# Designing a nanobody against an ATP-cone protein

The target is an ATP-cone domain-containing protein from Candidatus Methanofastidiosa.

Target sequence: MTDVIKRDGRRERFDEEKLKASILAAAREAGVMSKRGVEDLIENVSATVIAFSRGKKEVETKTLKDMILTDLDRVEKRISEAWREFDRTKQ

Starting nanobody, numbered sequentially rather than by an antibody scheme: QLQLVESGGGLVQAGGSLRLSCTASGSFLNIGWFRQGPGKEREFVAVIRVSKDKAYYVDSVKGRFTISRDNAKNTLYLQMNSLKSEDTAVYYCAAYYPGYQARWYWGKGTRVTVSS

A model of the two together, with the target as the first chain:
Amino acid sequence: MTDVIKRDGRRERFDEEKLKASILAAAREAGVMSKRGVEDLIENVSATVIAFSRGKKEVETKTLKDMILTDLDRVEKRISEAWREFDRTKQ
Amino acid sequence: QLQLVESGGGLVQAGGSLRLSCTASGSFLNIGWFRQGPGKEREFVAVIRVSKDKAYYVDSVKGRFTISRDNAKNTLYLQMNSLKSEDTAVYYCAAYYPGYQARWYWGKGTRVTVSS
């Protein structure tokens, strides 16, 4: 239904589980996996982004990432910092 | 207890405009609008990200609807222009605080009917 437009312009089908897996990977990198409720946090941060994506034919990866990082900055900044650092080192 | 109270719904002709209001008590990370049309599931319309004052819209309303807020009145607005019959729905104000214990808050809704 919804396609994701990657940085390089490629399209792929939006996958809710891939989105959650990306947040999970950032949580592991941040060292917060032992904190109680991390799985619930990932679900909760994903929920509005998933609802938003369902209302669109296509959505850029950048938009999804910005929405998630903004929420994480307020509720668990260690995850958003880890995600931004990973993005910086990929360049 | 947090409450959300909507107003501004009504009957309007296609091509017309309405402004919905939602008064909220308290602060949120995300506050916005959902709607439910006849025989349809509740769908996302628009959200404003309070920390960045940034708005996001679904495709069907982009360019026609504008979400905004007045912090002094703790009020959220949805300006709806160029209304179409498919915009007919009950519009709900919704607030969301994502976190380890997420909380959703919903208003009772306000009805918008767009006639041909």

All structures and binding outcomes here are computational predictions, and none has been measured.

## The helical face around target Thr48 and Asp71

The first variant makes two replacements in the binder, R49Y and Q101P. Arg49 lies against target Met67 and Thr70 and forms a salt bridge with Asp71, while Gln101 only grazes target Asn44.

The pair scores above the starting design and becomes the incumbent, the design on which further variants are built. Tyr49 gives up the salt bridge but rests against target Thr48, Met67, Thr70 and Asp71, and Pro101 makes no lasting contact. Elsewhere, some hydrogen bonds disappear, while new ones join binder Asn30 to target Thr48 and the binder's Leu29 backbone to target Arg74. An aromatic ring may cover this partly nonpolar patch better than arginine, although proline could also help by stiffening its loop.

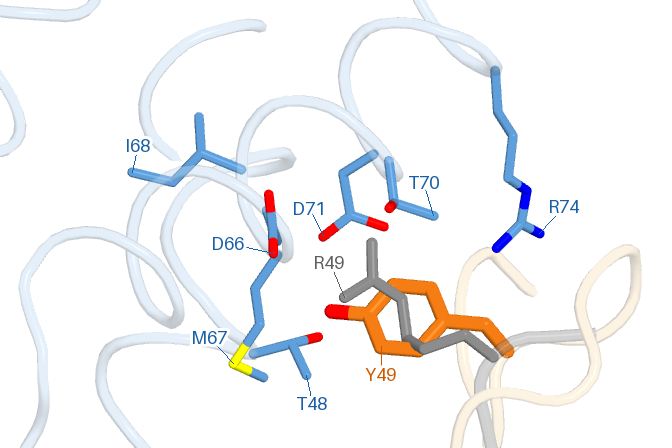
R49Y among target Thr48, Met67, Thr70 and Asp71, with the old side chain in gray, the new one in orange and target residues in blue. Dashes in these pictures mark polar contacts in a single prediction; some don't hold up in repeat predictions, and the text doesn't count them.

Next come F28L and A102S. Binder Phe28 brushes target Arg74, and Ala102 has similarly faint contact with target Asn44.

This variant scores far below the incumbent and is dropped. Ser102 gains a hydrogen bond to target Asn44, as does binder Tyr56 to target Asp66, but the Leu29 backbone loses its bond to target Arg74. A disturbed loop around binder position 28 is one possible cause, though the effects of the two replacements cannot be separated.

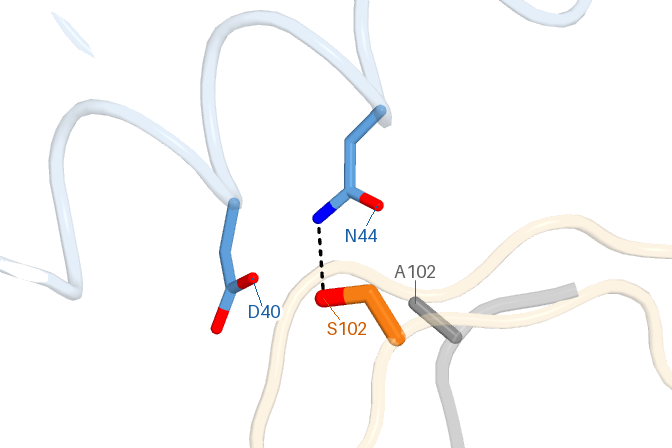
A102S beside target Asp40 and Asn44.

Y96N replaces a binder tyrosine that hydrogen-bonds to target Asn44 and leans on Asn44 and Ala47.

The replacement is predicted to boost binding and is carried forward. Asn96 hydrogen-bonds to target Thr48 and to the backbone of Asn44. In addition, the binder's Tyr97 backbone now bonds to target Asn44, and binder Phe34 meets target Ala51. A polar side chain without a rigid ring probably lets the binder settle more closely against this helix.

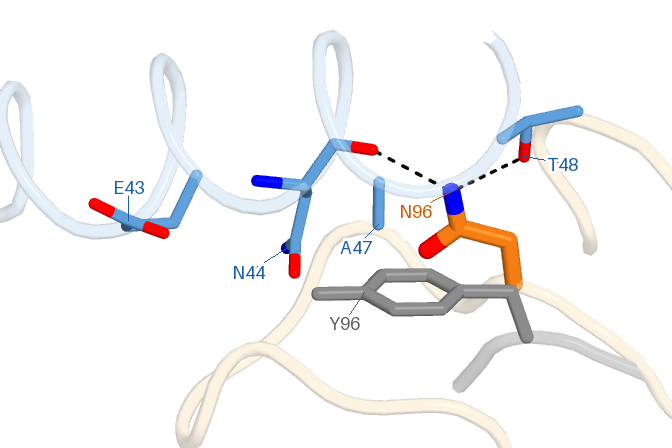
Y96N with target Glu43, Asn44, Ala47 and Thr48.

## The patch at target Phe52, Thr63 and Met67

S51R and Y56F are made together. Binder Ser51 sits against target Arg74, and Tyr56 lies across target Phe52, Thr63 and Met67.

Predicted binding is sharply diminished, so the incumbent stays. Both new residues keep the packing partners of the old ones, and binder Lys54 even gains a salt bridge to target Asp66, so the contacts do not explain the loss. Arg51 may be repelled by target Arg74, or the tyrosine hydroxyl may matter in a less visible way.

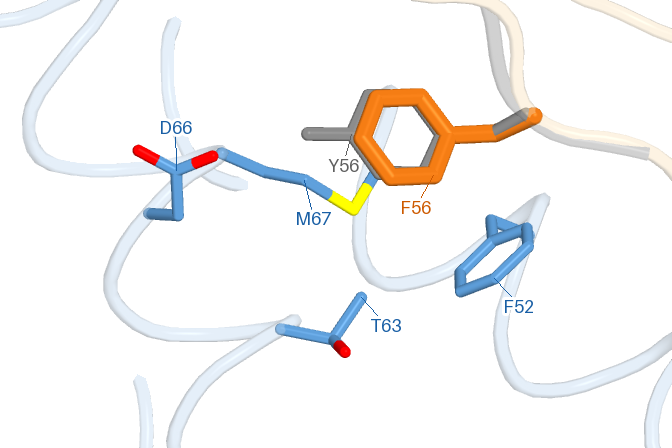
Y56F against target Phe52, Thr63, Asp66 and Met67.

Y56Q changes only that tyrosine, putting a flexible amide where the ring meets target Phe52, Thr63 and Met67.

The variant scores far below the incumbent and is set aside. Gln56 still reaches target Phe52 and Met67 but not Thr63, and binder Tyr49 loses touch with target Thr48. Phenylalanine and methionine are good partners for a broad aromatic face, which glutamine probably cannot imitate.

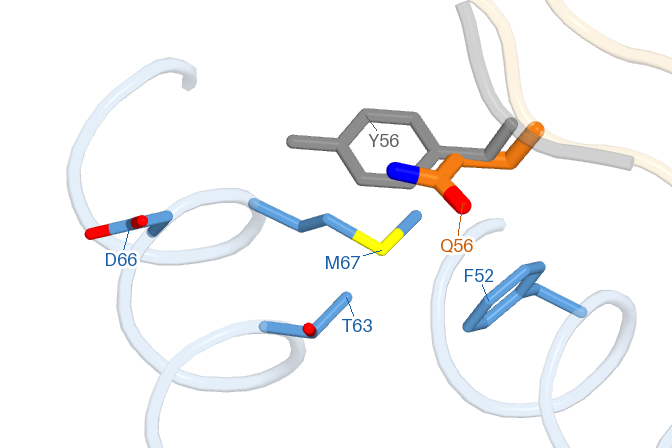
Y56Q against target Phe52, Thr63, Asp66 and Met67.

## From target Asp40 across to Arg74

Y100H alters a binder loop residue that just skims target Asp40.

Predicted binding is essentially unchanged, and Tyr100 is retained. His100 both presses against target Asp40 and hydrogen-bonds to it. The new bond may do little more than repay the cost of taking these polar groups out of water.

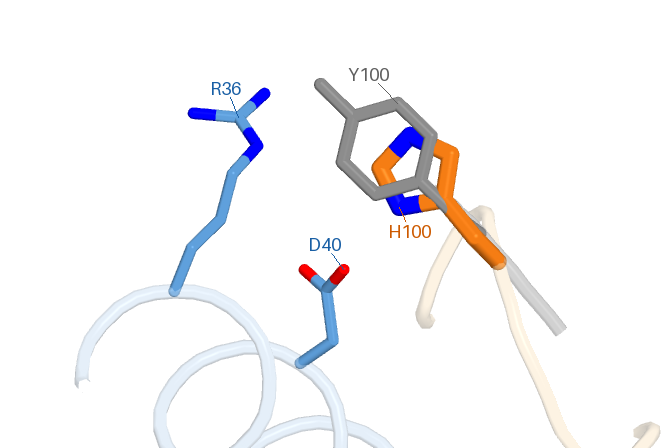
Y100H near target Arg36 and Asp40.

Another variant combines S27D with P98L. Both original residues make only glancing contact, Ser27 with target Arg74 and Pro98 with target Asn44 and Val75.

It scores level with the incumbent and is not adopted. Leu98 settles against target Arg74 and Val75, while Asp27 finds no steady partner despite a charge that could attract the arginine. Binder Asn96 loses its bond to the target Asn44 backbone, which may offset the added packing.

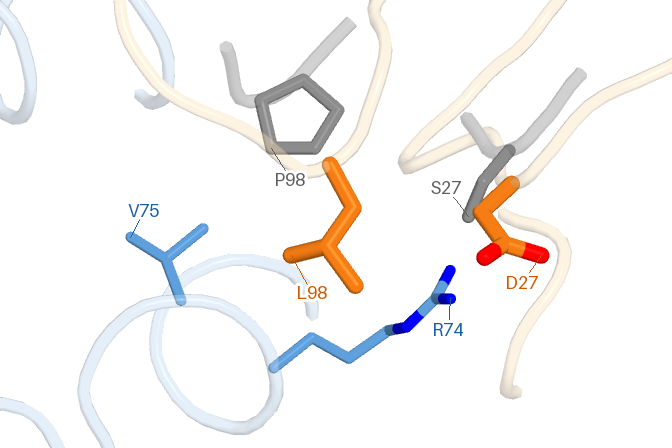
P98L and S27D near target Arg74 and Val75, with the old binder laid onto the new pose.

Y49T and Y100W shrink one binder tyrosine and enlarge another. Tyr49 spans target Thr48, Met67, Thr70 and Asp71, whereas Tyr100 hardly reaches target Asp40.

Together they are predicted to diminish binding, and neither is kept. Thr49 touches only target Thr70, binder Val47 parts from target Thr48, and Trp100 rests on target Gly37. The lost coverage at position 49 is the likelier cause, consistent with the gain when tyrosine first arrives there.

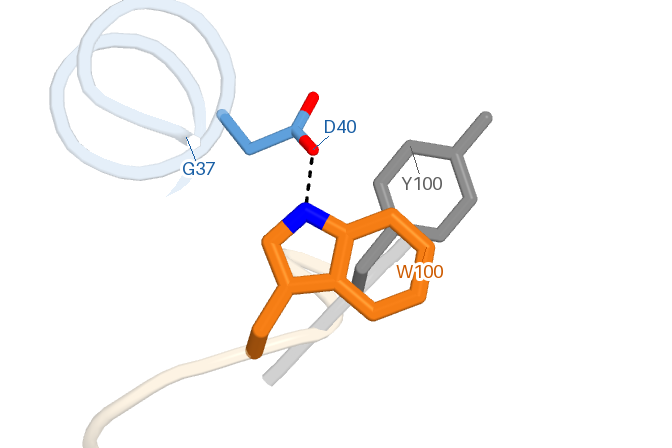
Y100W beside target Gly37 and Asp40.

F28M exchanges a ring for a flexible chain. In the current incumbent, Phe28 hydrogen-bonds to target Arg74 through its own backbone.

The two designs score about alike, so the incumbent stands. Met28 keeps the bond, as might be expected of a contact that needs no particular side chain. Binder Tyr100 adds a hydrogen bond to target Arg36 and Trp104 reaches target Ala47, without evident benefit.

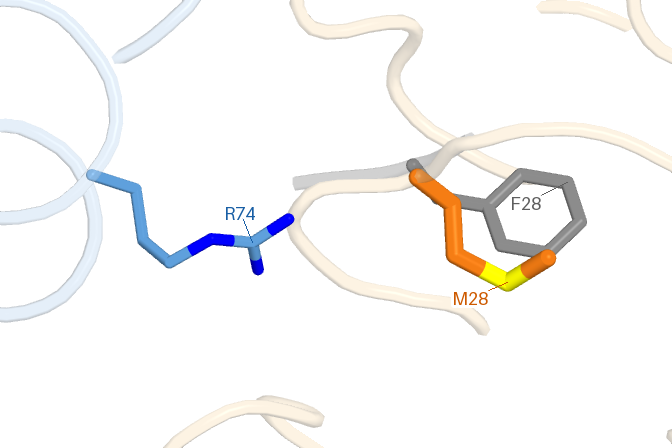
F28M next to target Arg74.

N30L is paired with P98Q. Binder Asn30 nestles against target Thr48 and hydrogen-bonds to both Thr48 and Asp71, linking two helices. Pro98 lightly touches target Asn44 and Val75.

This variant scores far below the incumbent and is discarded. Its position on the target cannot be predicted reliably, so no new contacts can be described. Leucine resembles asparagine in size, but its side chain cannot hydrogen-bond, making loss of the link a plausible cause. Removing the proline may also contribute.

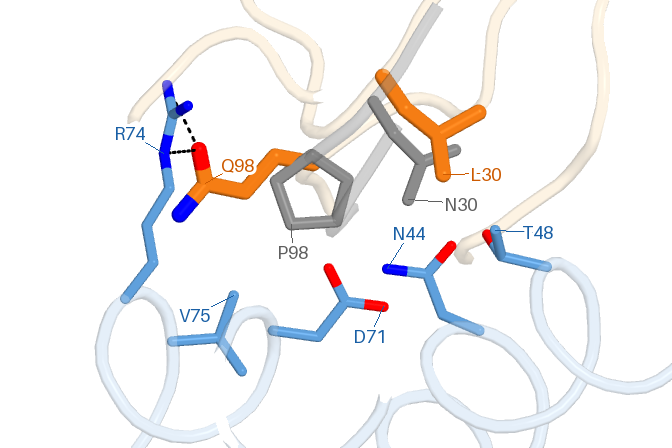
N30L and P98Q with target Asn44, Thr48, Asp71, Arg74 and Val75.

## The binder loop facing target Asn44

F28Y and A102G add a hydroxyl at one site and remove a methyl group at another. The Phe28 backbone bonds to target Arg74, and Ala102 now lies against target Asp40 and Asn44.

No appreciable change in binding is predicted, and the incumbent remains. Tyr28 preserves the backbone bond, while Gly102 only grazes target Asn44. The alanine's packing appears to be worth little.

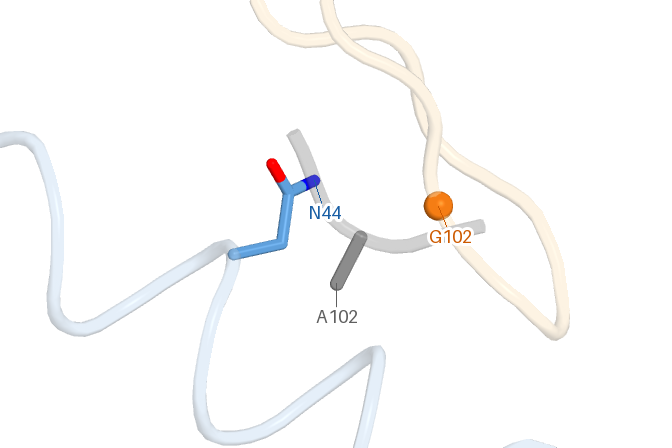
A102G near target Asn44, with the old binder superimposed on the new pose.

W104L puts a smaller hydrophobic residue in place of the binder tryptophan that rests on target Thr48.

The result is a near tie, and Trp104 stays. Leu104 makes only faint contact with target Ala47 and Thr48, which suggests that the large ring is not a major anchor.

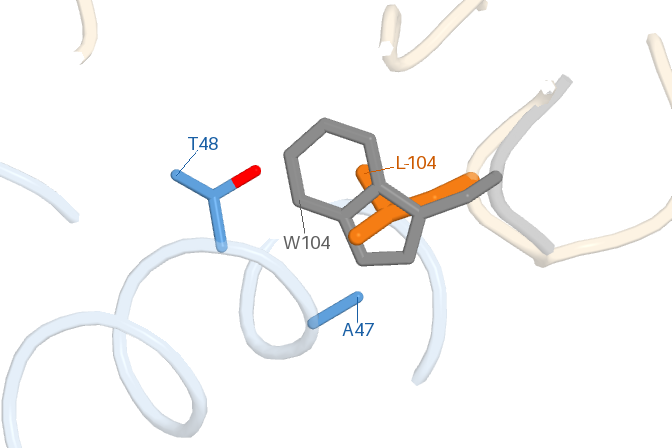
W104L beside target Ala47 and Thr48.

Y97F removes the hydroxyl from a binder residue whose backbone hydrogen-bonds to target Asn44.

This variant scores on a par with the incumbent and is not carried forward. Phe97 merely brushes target Asn44, so neither the hydroxyl nor that bond seems decisive in this setting.

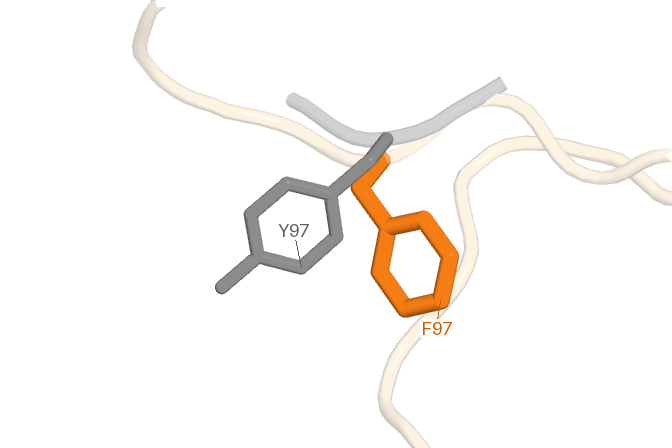
Y97F, with no target residue close enough to be drawn.

N96R and Y97G change adjacent binder residues. Asn96 hydrogen-bonds to target Thr48 and the Asn44 backbone, and Tyr97 uses its own backbone to bond to target Asn44.

The pair is predicted to boost binding and gives a new incumbent. Arg96 hydrogen-bonds to target Asn44 and lies along Ala47, while Gly97 keeps the backbone bond. Binder Phe44 gains contact with target Thr48, as does Trp104 with target Ala47. Arginine may combine packing and a polar tip more flexibly than the original tyrosine, and glycine may let the loop adjust around it. Neither is tested alone, so the credit belongs to the pair.

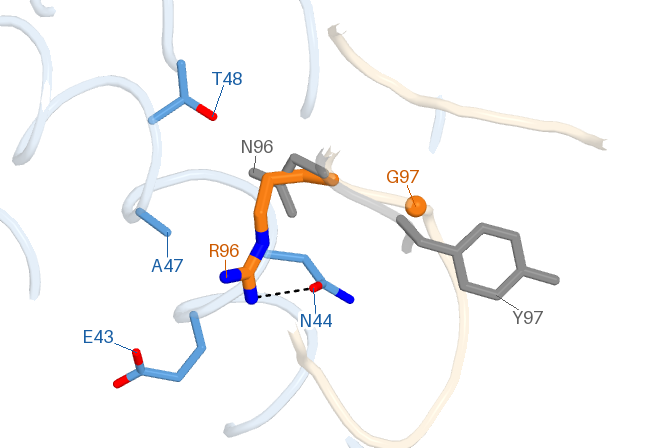
N96R and Y97G along target Glu43, Asn44, Ala47 and Thr48.

S51A and A102G trim two small side chains. Binder Ser51 touches target Arg74. In this incumbent, Ala102 sits against target Asp40 and Glu43, and its backbone bonds to Asp40.

Predicted binding holds steady, and neither replacement is adopted. Ala51 still meets target Arg74, but Gly102 only skims target Asn44, and the binder's Gly99 backbone loses its bond to that residue. These loop contacts appear dispensable.

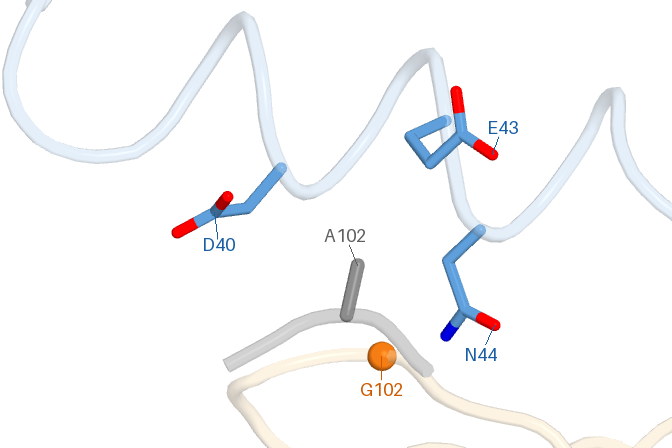
A102G with target Asp40, Glu43 and Asn44.

P101N replaces the binder's introduced proline, which has marginal contact with target Asp40.

The variant scores about the same as the incumbent, which keeps its place. The Asn101 backbone bonds to target Asn44, binder Arg96 adds packing there, and Tyr100 shifts from target Asp40 to Gly37 and Leu41. The loop seems to have more than one comparable arrangement and no strict need for proline.

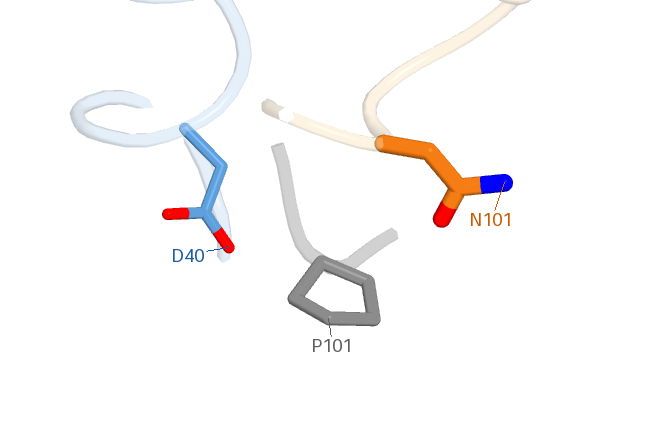
P101N near target Asp40.

## The rim at target Arg74

F28Y is now combined with D53G. The Phe28 backbone bonds to target Arg74, while binder Asp53 has no consistent partner on the target.

The pair leaves predicted binding much as it is and is not retained. Tyr28 keeps the bond and Gly53 also lacks steady contact, so both side chains probably matter little to the interface.

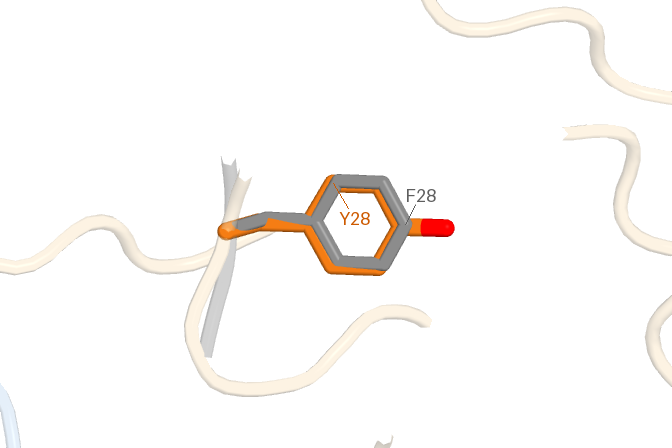
F28Y in the paired variant, with no target residue near enough to be drawn.

F28Y on its own adds just a hydroxyl to the residue whose backbone holds target Arg74.

It scores level with the incumbent, and Phe28 stays. The bond persists, supporting the inference that the backbone does the work at this position.

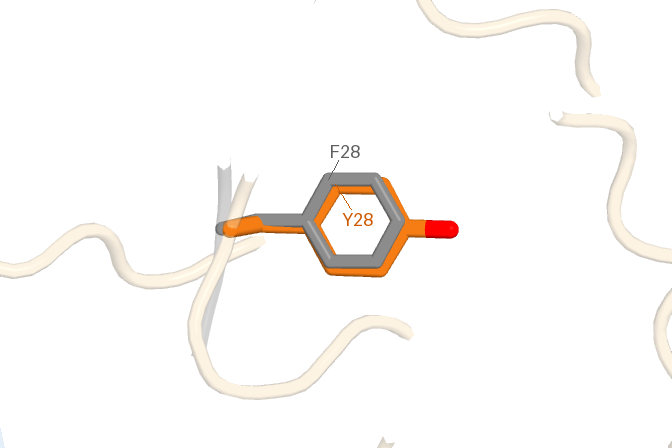
F28Y alone, with no target residue near enough to be drawn.

## The whole interface

The best design is the incumbent established by N96R and Y97G. It differs from the starting nanobody by R49Y, Y96R, Y97G and Q101P, scores far above it, and has a confidently predicted interface.

Final sequence: QLQLVESGGGLVQAGGSLRLSCTASGSFLNIGWFRQGPGKEREFVAVIYVSKDKAYYVDSVKGRFTISRDNAKNTLYLQMNSLKSEDTAVYYCAARGPGYPARWYWGKGTRVTVSS

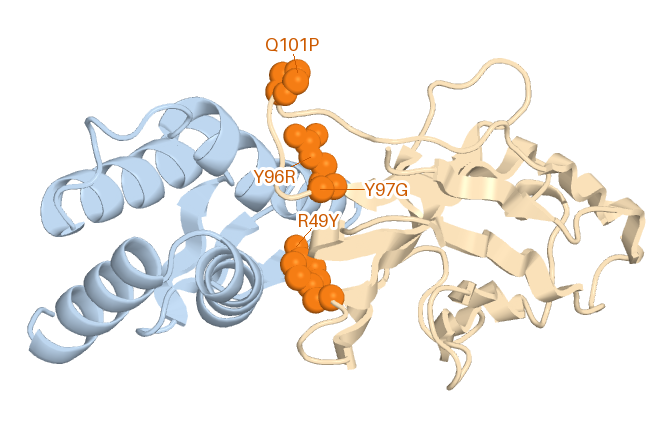
The final complex, with the target in pale blue, the binder in pale orange and the side chains that differ from the start as orange spheres.

The predictions favor a binder with broad aromatic side chains around target Met67: Tyr49 reaching across to Thr48, Thr70 and Asp71, and Tyr56 covering Phe52 and Thr63. They also favor polar residues facing the helices, with binder Asn30 linking target Thr48 and Asp71. At binder position 96, beside target Asn44, asparagine is preferred to tyrosine, and arginine paired with Gly97 does better still.

Binder positions 100, 101 and 104 tolerate some change, as does position 28 with methionine or tyrosine, but extra contacts there bring no predicted gain. The clearest replacement to avoid is Y56Q. The predictions also disfavor N30L with P98Q, S51R with Y56F, F28L with A102S and, less strongly, Y49T with Y100W, although no single member of these pairs is shown to be responsible.